Editing a nanobody against a DUF1273 family protein

The target is a DUF1273 family protein from an Oscillospiraceae bacterium.

Target sequence: MISKKEVPGVKICCFTGHRTIAPTTRTYLVALLNKTLEDLIADGFTEFRTGGARGFDTLAALSVLALRQKHPHVRLCLYLPCRDQTKDWPLGDHVIFENILKQADEVHYLFPTYEKGCMHARNRALVDGSDLCIAYLTENRGGTLYTCSYALKQGVALLNLYDKLS

Starting nanobody, numbered sequentially: QVQLVESGGGLVQAGGSLRLSCAASGSIIIFSQFGWYRQAPGKQRELVAAISYGNLTVYADSVKGRFTLSRDNAKNTVYLQMNSLKPEDTAVYYCNVRTYNSYWGQGTQVTVSS

This is the structural model for those sequences.
């Protein structure tokens, strides 16, 4: 019998979501996200891709890292638009990002420094090759809408957690 | 395992309307995403429209403003309302349901005469 390491079959989940999460929603969103991730891990998902942004991206990354403690085969992969994306972030956000970066299993930089269009390029790279896109889209605008629409156009399954919270 | 039943195709004059439906049954899960694709003779299958569980829709540029995709989650059914039909809309239309896997219907012919 071929071991699982010798048979490629990685199921891949990416995340996209708003950079602001209402405090009253955060607890319910975290609970739903953790349950969803447990179900996905049980269904064979092993690679989880985040874009490294504040808000939902950070929440998703932290949830994946927490679940990796129970499921050591789970991998967190960061898809970052450039190496200096956090240069203007508040200190607290920068510290959280650096902690996630230190723990990620893979880090992919789309560009060495900021370039026009790098955020969209990162968003497309998150989705390309993924089997599922988990979203937190509360308003049909912004980069989250861009990524969700791209996922639909590419035939990548889309699960918007906001639909389950409302 | 998911079964798809497509209906609503047929022959229509240019400028007319048709409504396609696709009902899904079997192991339907909350992640289900529906799409309509079409394939004309000698051409590759192309996306026409897709709709997420939460009703986010996308359309091919060639059909924007003329086609409307909607879903009834209680019936696990999607509807493609096709208005202002043109001869170039002639194709076999395929329903697609995507969860972690992709499931396809058998197709329904749409023919638009000039």
């Amino acid at each position: 019998m071929i071991s699982k390491k010798e048979v490629p079959g990685v199921k891949i989940c990416c995340f996209t979501g708003h950079r602001t999460i209402a405090p009253t929603t955060r607890t319910y969103l975290v609970a739903l996200l953790n349950k969803t991730l447990e179900d996905l891990i049980a269904d064979g998902f092993t690679e989880f891709r985040t874009g490294g942004a504040r808000g939902f991206d950070t929440l998703a990354a932290l949830s994946v890292l927490a679940l990796r403690q129970k499921h050591p085969h789970v991998r967190l992969c960061l898809y970052l638009p450039c190496r200096d994306q956090t240069k203007d972030w508040p200190l607290g956000d920068h510290v959280i990002f650096e902690n996630i970066l230190k723990q990620a299993d893979e880090v992919h930089y789309l560009f060495p420094t900021y370039e026009k269009g790098c955020m969209h390029a990162r968003n497309r790279a998150l989705v390309d090759g993924s089997d599922l896109c988990i979203a937190y889209l509360t308003e049909n605008r912004g980069g989250t809408l861009y990524t969700c629409s791209y996922a639909l156009k590419q035939g990548v399954a889309l699960l918007n957690l906001y639909d389950k919270l409302s | 395992q998911v079964q798809l039943v497509e209906s609503g195709g047929g022959l229509v004059q240019a400028g007319g309307s048709l409504r396609l439906s696709c009902a899904a049954s079997g192991s339907i899960i909350i992640f289900s995403q529906f799409g309509w694709y079409r394939q004309a003779p000698g051409k590759q299958r192309e996306l026409v429209a897709a709709i997420s569980y939460g009703n986010l829709t996308v359309y091919a540029d060639s059909v924007k403003g003329r086609f409307t995709l909607s879903r009834d989650n209680a019936k696990n059914t999607v509807y493609l309302q096709m208005n202002s039909l043109k001869p170039e809309d002639t194709a076999v239309y395929y329903c697609n349901v995507r969860t972690y896997n992709s499931y396809w219907g058998q197709g329904t012919q749409v023919t638009v005469s000039s």

All structures and binding effects here are computer predictions, not measurements.

1. Problem: What follows from changing the binder's CDR3 tyrosine 100 to glycine? Solution: A large predicted loss. Tyr100 rests against target Leu40 and Phe45, and removing its ring probably leaves that hydrophobic patch uncovered. The mutant has no reliable pose.

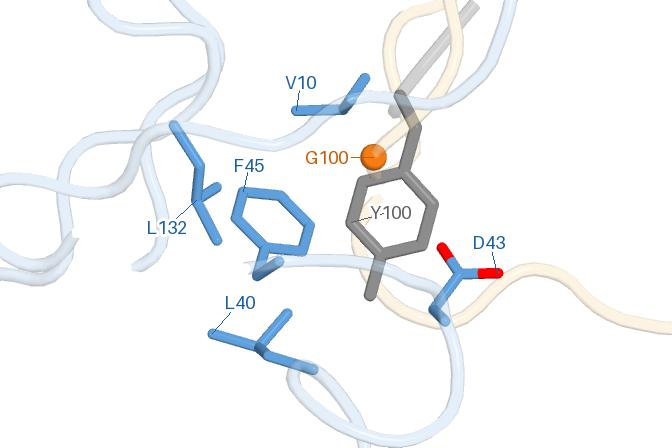
Tyrosine 100 to glycine near target Leu40 and Phe45, with the old side chain gray, the new residue orange and the target blue. Dashes in these pictures mark polar contacts in a single prediction; the discussion ignores those that don't recur across predictions.

2. Problem: How does the binder fare with phenylalanine 31 to valine in CDR1 and valine 58 to asparagine in CDR2? Solution: The pair is predicted to destabilize the complex greatly. In the parent, Phe31 touches target Leu159, and Val58 meets target Ser149, Leu152 and Lys153. Either edit could weaken nonpolar packing, but the mutant's placement is uncertain.

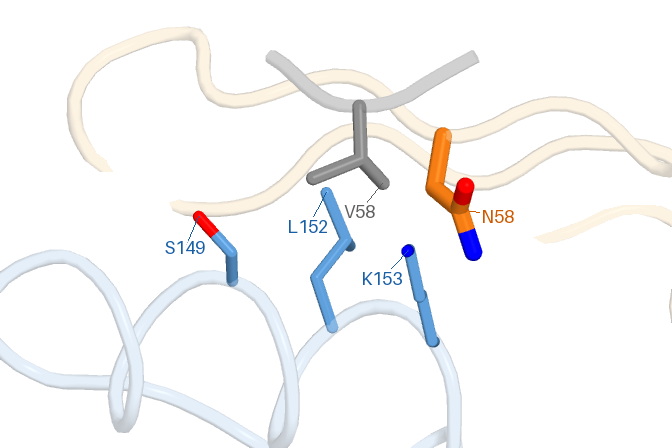
Valine 58 to asparagine beside target Ser149, Leu152 and Lys153.

3. Problem: What does CDR2 leucine 56 to arginine do? Solution: It brings a steep predicted loss, with no dependable pose. Leu56 lies against Leu145, Cys148 and Leu152 on a target helix, a greasy surface that likely suits a long, charged side chain poorly.

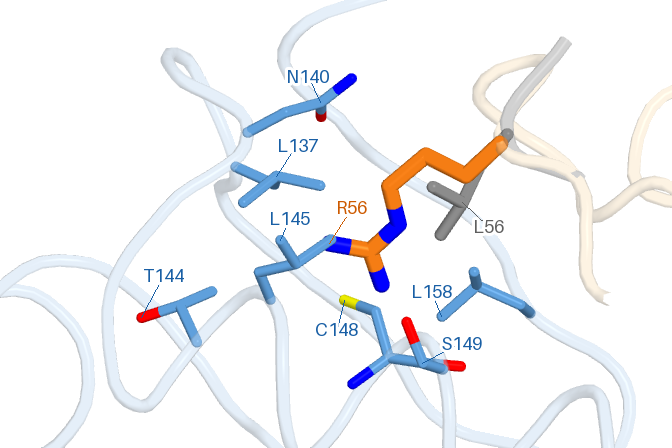
Leucine 56 to arginine, overlaid on the parent's pose, near target Leu145 and Cys148.

4. Problem: What comes of phenylalanine 31 to tyrosine with glutamine 33 to aspartate, both in CDR1? Solution: A large predicted gain makes this mutant the parent. The ring at 31 trades target Leu159 for Lys164. Gln33 touched target Leu152 and Ala157 and hydrogen-bonded to the backbone of Val156 and Leu158; the shorter Asp33 touches Leu152 and Leu158, keeping the Leu158 bond. Binder Tyr100 also gains a hydrogen bond to target Asp43, suggesting that the binder settles differently. Neither edit can be credited alone.

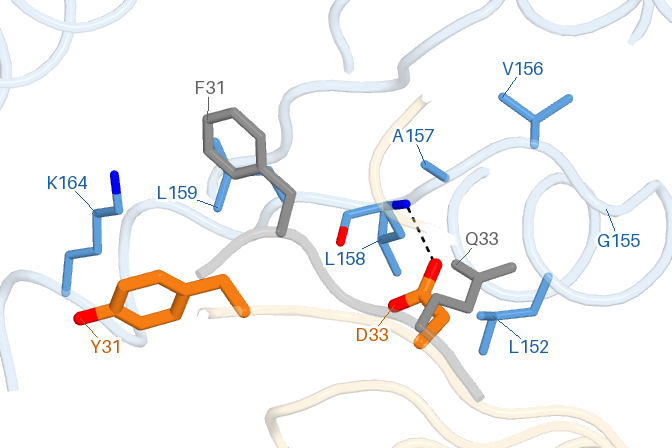
Glutamine 33 to aspartate and phenylalanine 31 to tyrosine, with target Leu152, Leu158, Leu159 and Lys164.

5. Problem: What happens with leucine 56 to aspartate plus CDR3 asparagine 96 to tyrosine? Solution: Together they are predicted to destabilize the complex severely, and no trustworthy pose emerges. Asn96 had no consistent target contact. Putting charge on Leu56's hydrophobic site is a plausible cause, though the new tyrosine may contribute.

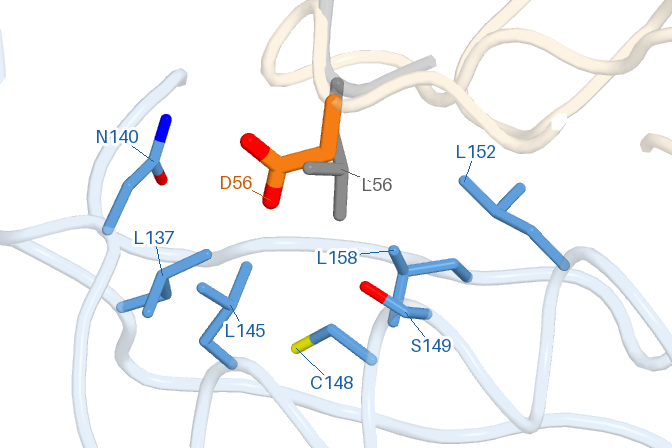
Leucine 56 to aspartate, overlaid on the parent's pose, near target Leu145, Cys148 and Leu152.

6. Problem: What is the effect of valine 58 to serine? Solution: The predicted loss is large. Ser58 still reaches target Leu152 and Lys153 but no longer Ser149, and binder Tyr100 loses its bond to target Asp43. As with asparagine, a polar residue seems a poor replacement for valine's nonpolar branches.

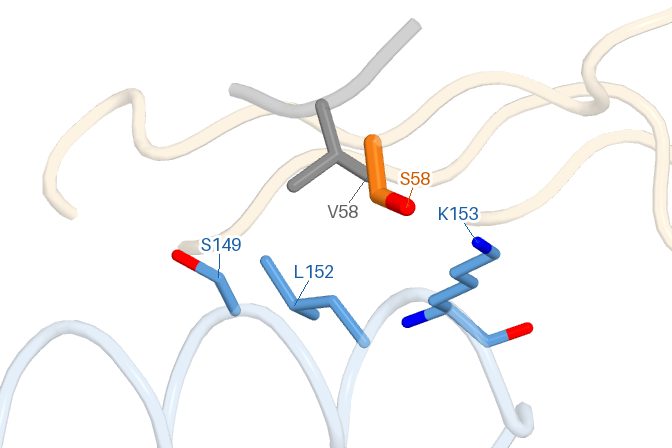
Valine 58 to serine beside target Ser149, Leu152 and Lys153.

7. Problem: How do serine 52 to tyrosine and leucine 56 to tyrosine affect the complex? Solution: These CDR2 edits are predicted to destabilize it sharply. Both original residues touch target Leu152, so the added rings may crowd that helix, although the mutant's pose is too uncertain to tell.

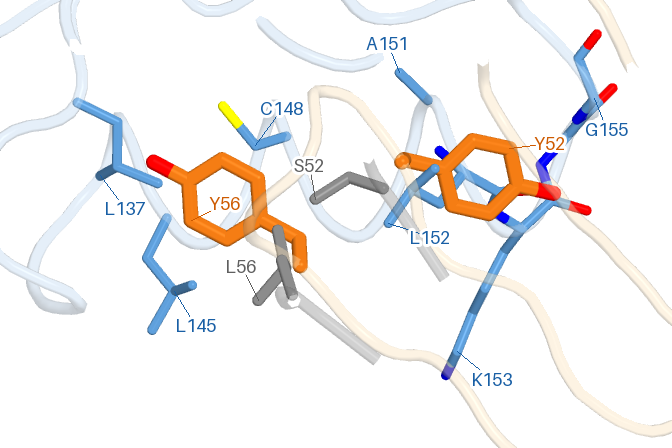
Leucine 56 to tyrosine and serine 52 to tyrosine, overlaid on the parent's pose, near target Leu145, Cys148 and Leu152.

8. Problem: What about aspartate 33 to asparagine? Solution: Predicted stability is essentially unchanged, so the parent stays. Asn33 keeps the contacts with target Leu152 and Leu158, including the backbone hydrogen bond. The negative charge appears dispensable.

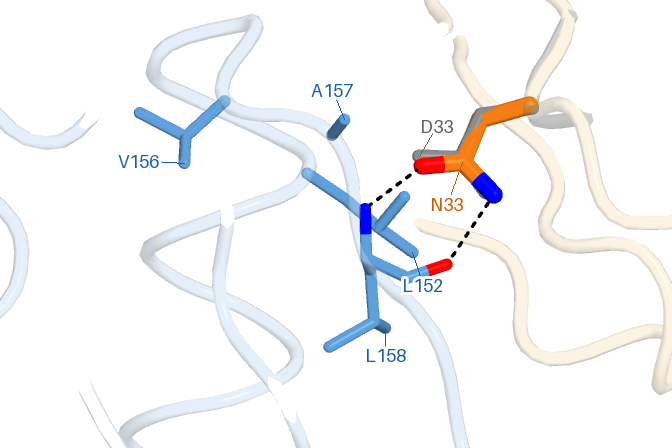
Aspartate 33 to asparagine near target Leu152 and Leu158.

9. Problem: What results from CDR2 tyrosine 53 to serine with CDR3 serine 102 to tyrosine? Solution: A heavy predicted loss. Ser53 gives up the ring's contact with target Asp163. Unlike Ser102, Tyr102 engages target Gly155 and hydrogen-bonds to its backbone, but binder Arg98 loses contact with target Ala157. The new bond apparently cannot compensate.

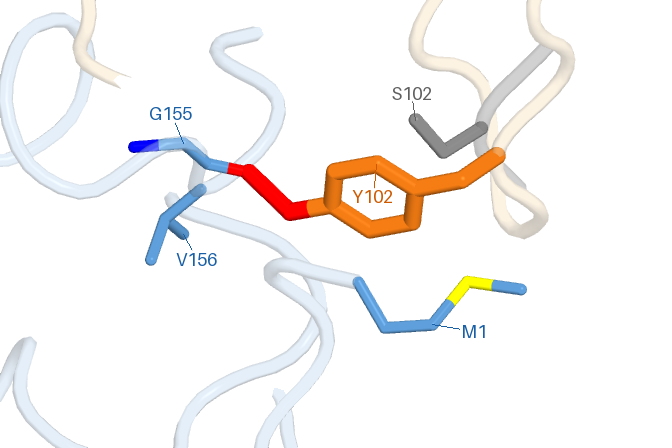
Serine 102 to tyrosine near target Gly155 and Val156.

10. Problem: How does the mutant with tyrosine 31 to asparagine and leucine 56 to phenylalanine compare? Solution: It shows a large predicted loss. Residue 31 shifts from target Lys164 to Leu159, while Phe56 keeps leucine's partners and adds target Ser149. Wider contact need not mean better fit: the rigid ring at 56, the missing ring at 31, or both may be responsible.

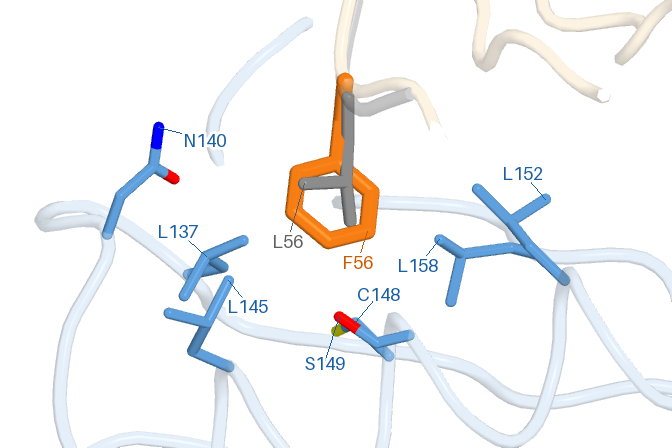
Leucine 56 to phenylalanine among target Leu145, Cys148, Ser149 and Leu152.

11. Problem: What does serine 52 to aspartate do? Solution: It is predicted to destabilize the complex strongly. Asp52 retains target Leu152 and adds Leu158, but brings its charge close to target Asp163. Repulsion and the cost of shielding a carboxylate from water probably outweigh the added contact.

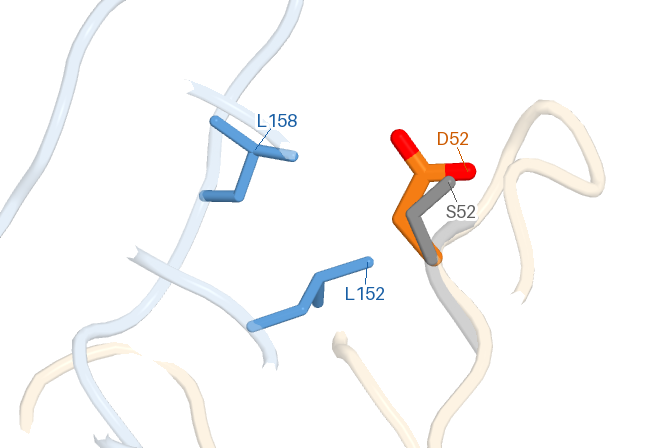
Serine 52 to aspartate beside target Leu152 and Leu158.

12. Problem: What follows from tyrosine 31 to histidine with aspartate 33 to glutamine? Solution: The mutant suffers a major predicted loss. His31 touches target Leu159 as well as Lys164, and Gln33 recovers its original contacts. Meanwhile binder Tyr100 loses target Phe45 and Asp43, hydrogen bond included. The longer glutamine may shift the binder, though histidine's part cannot be separated.

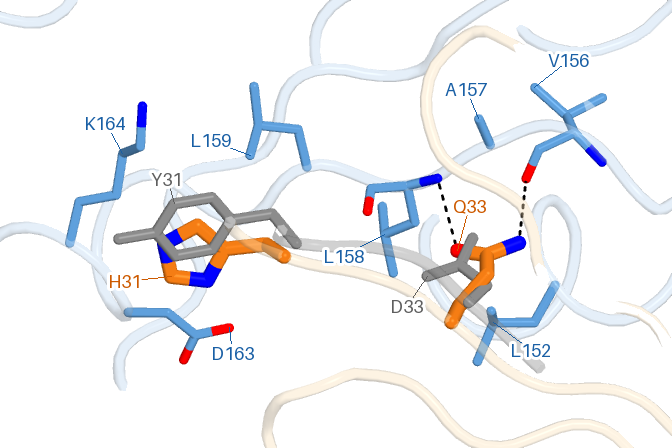
Aspartate 33 to glutamine and tyrosine 31 to histidine, with target Val156, Leu158, Leu159 and Lys164.

13. Problem: What comes of threonine 99 to isoleucine and tyrosine 100 to phenylalanine in CDR3? Solution: They are predicted to destabilize the complex greatly. Thr99 grazes target Asp131, Leu132 and Ala157; Ile99 grazes only Ala157. Phe100 keeps target Leu40, Phe45 and Leu132 but lacks the hydroxyl that bonds to Asp43. That lost bond is a likely cause, though it is not isolated.

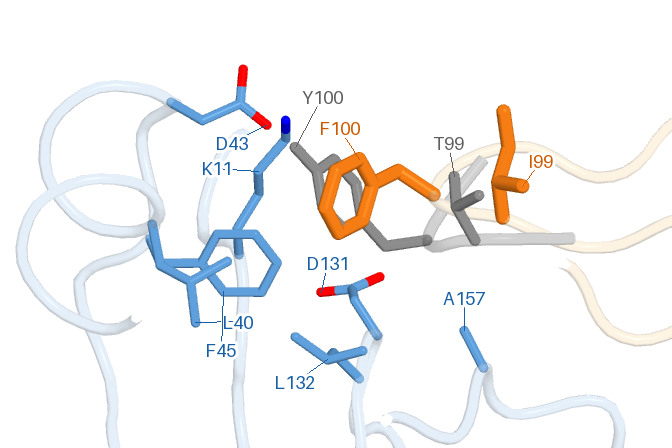
Tyrosine 100 to phenylalanine and threonine 99 to isoleucine, with target Leu40, Asp43, Phe45 and Leu132.

14. Problem: What is the effect of CDR1 serine 32 to alanine? Solution: The edit is predicted to stabilize the complex, and this mutant becomes the parent. Neither residue consistently touches the target, so contacts do not explain the gain. An effect on loop shape is possible.

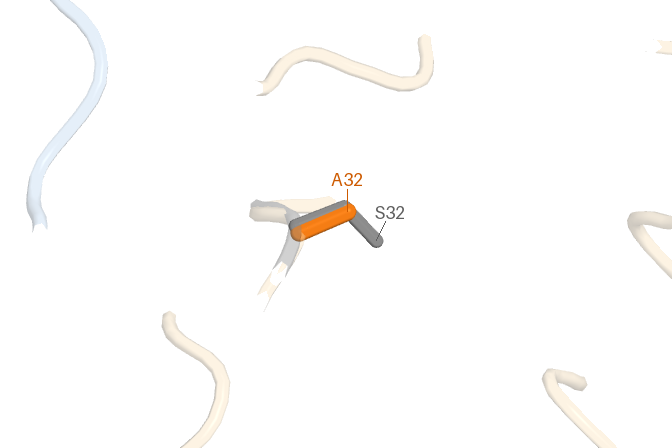
Serine 32 to alanine, with no target residue close enough to draw.

15. Problem: How does the binder fare with isoleucine 30 to arginine and phenylalanine 34 to methionine in CDR1? Solution: A predicted gain carries both edits into the parent. Neither position has a stable target contact just before or after the change, leaving the cause unexplained.

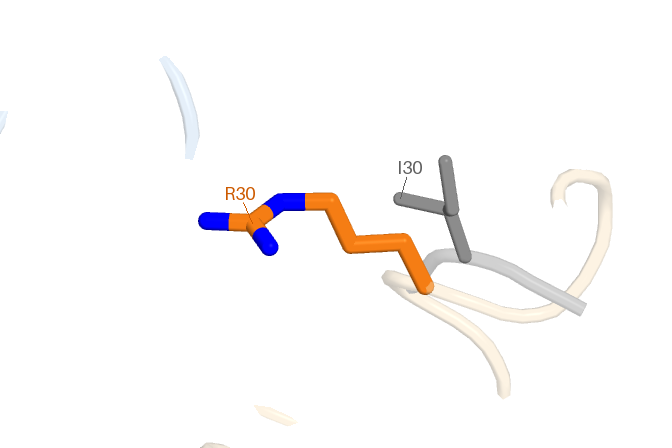
Isoleucine 30 to arginine, with no target residue close enough to draw.

16. Problem: What happens with aspartate 33 to glycine plus CDR3 arginine 98 to asparagine? Solution: The pair is predicted to be roughly neutral, and the parent stays. Gly33 only brushes target Leu158, losing its backbone bond and Leu152. Asn98 keeps the bond to target Gly155 and contact with Ala157, but packs less widely. Binder Ala50 now reaches target Leu152, while binder Gly54 loses its bond to target Asp163 and binder Tyr100 packs less against target Asp43. Repacking may offset these losses.

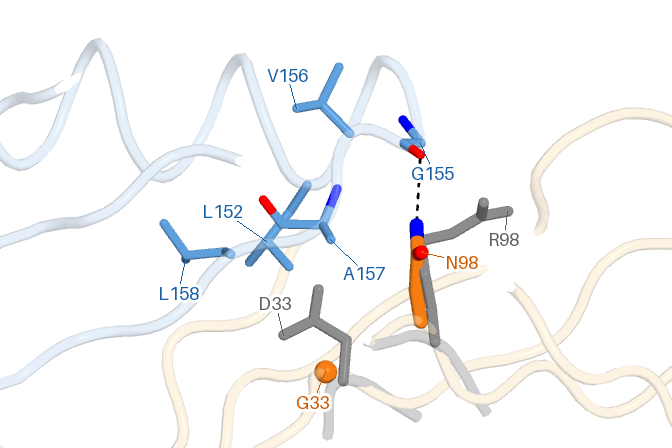
Arginine 98 to asparagine and aspartate 33 to glycine, with target Gly155, Ala157 and Leu158.

The best design is mutant 15, a large predicted gain over the start. It carries Arg30, Tyr31, Ala32, Asp33 and Met34.

Final sequence: QVQLVESGGGLVQAGGSLRLSCAASGSIIRYADMGWYRQAPGKQRELVAAISYGNLTVYADSVKGRFTLSRDNAKNTVYLQMNSLKPEDTAVYYCNVRTYNSYWGQGTQVTVSS

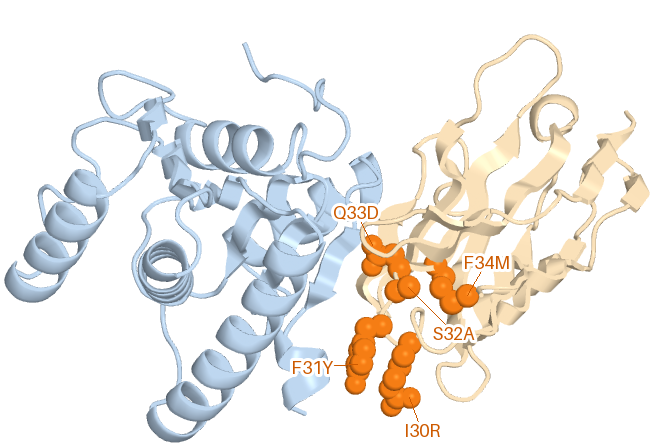
The final complex, with the target pale blue, the binder pale orange and side chains that differ from the start as orange spheres.

The predictions favor nonpolar binder residues Leu56 and Val58 against the target helix bearing Leu145, Cys148 and Leu152, with small, uncharged Ser52 alongside. They favor binder Tyr100, whose ring covers target Leu40, Phe45 and Leu132 while its hydroxyl bonds to Asp43. Binder Tyr31 and Tyr53 lie near target Asp163, though their value is tested only in paired edits.

Binder position 33 accepts short aspartate or asparagine, bonding to target Leu158, and even glycine alongside Asn98. Arginine or asparagine at binder 98 bonds to the target's Gly155 backbone. In the final model, framework Asp61 also forms a salt bridge with target Lys153.

The predictions discourage charge at binder positions 52 and 56, polar replacements at 58 and removal of the ring at 100. With less certainty, they also argue against bulky rings at 52 or 56, glutamine at 33 and losing Tyr100's hydroxyl.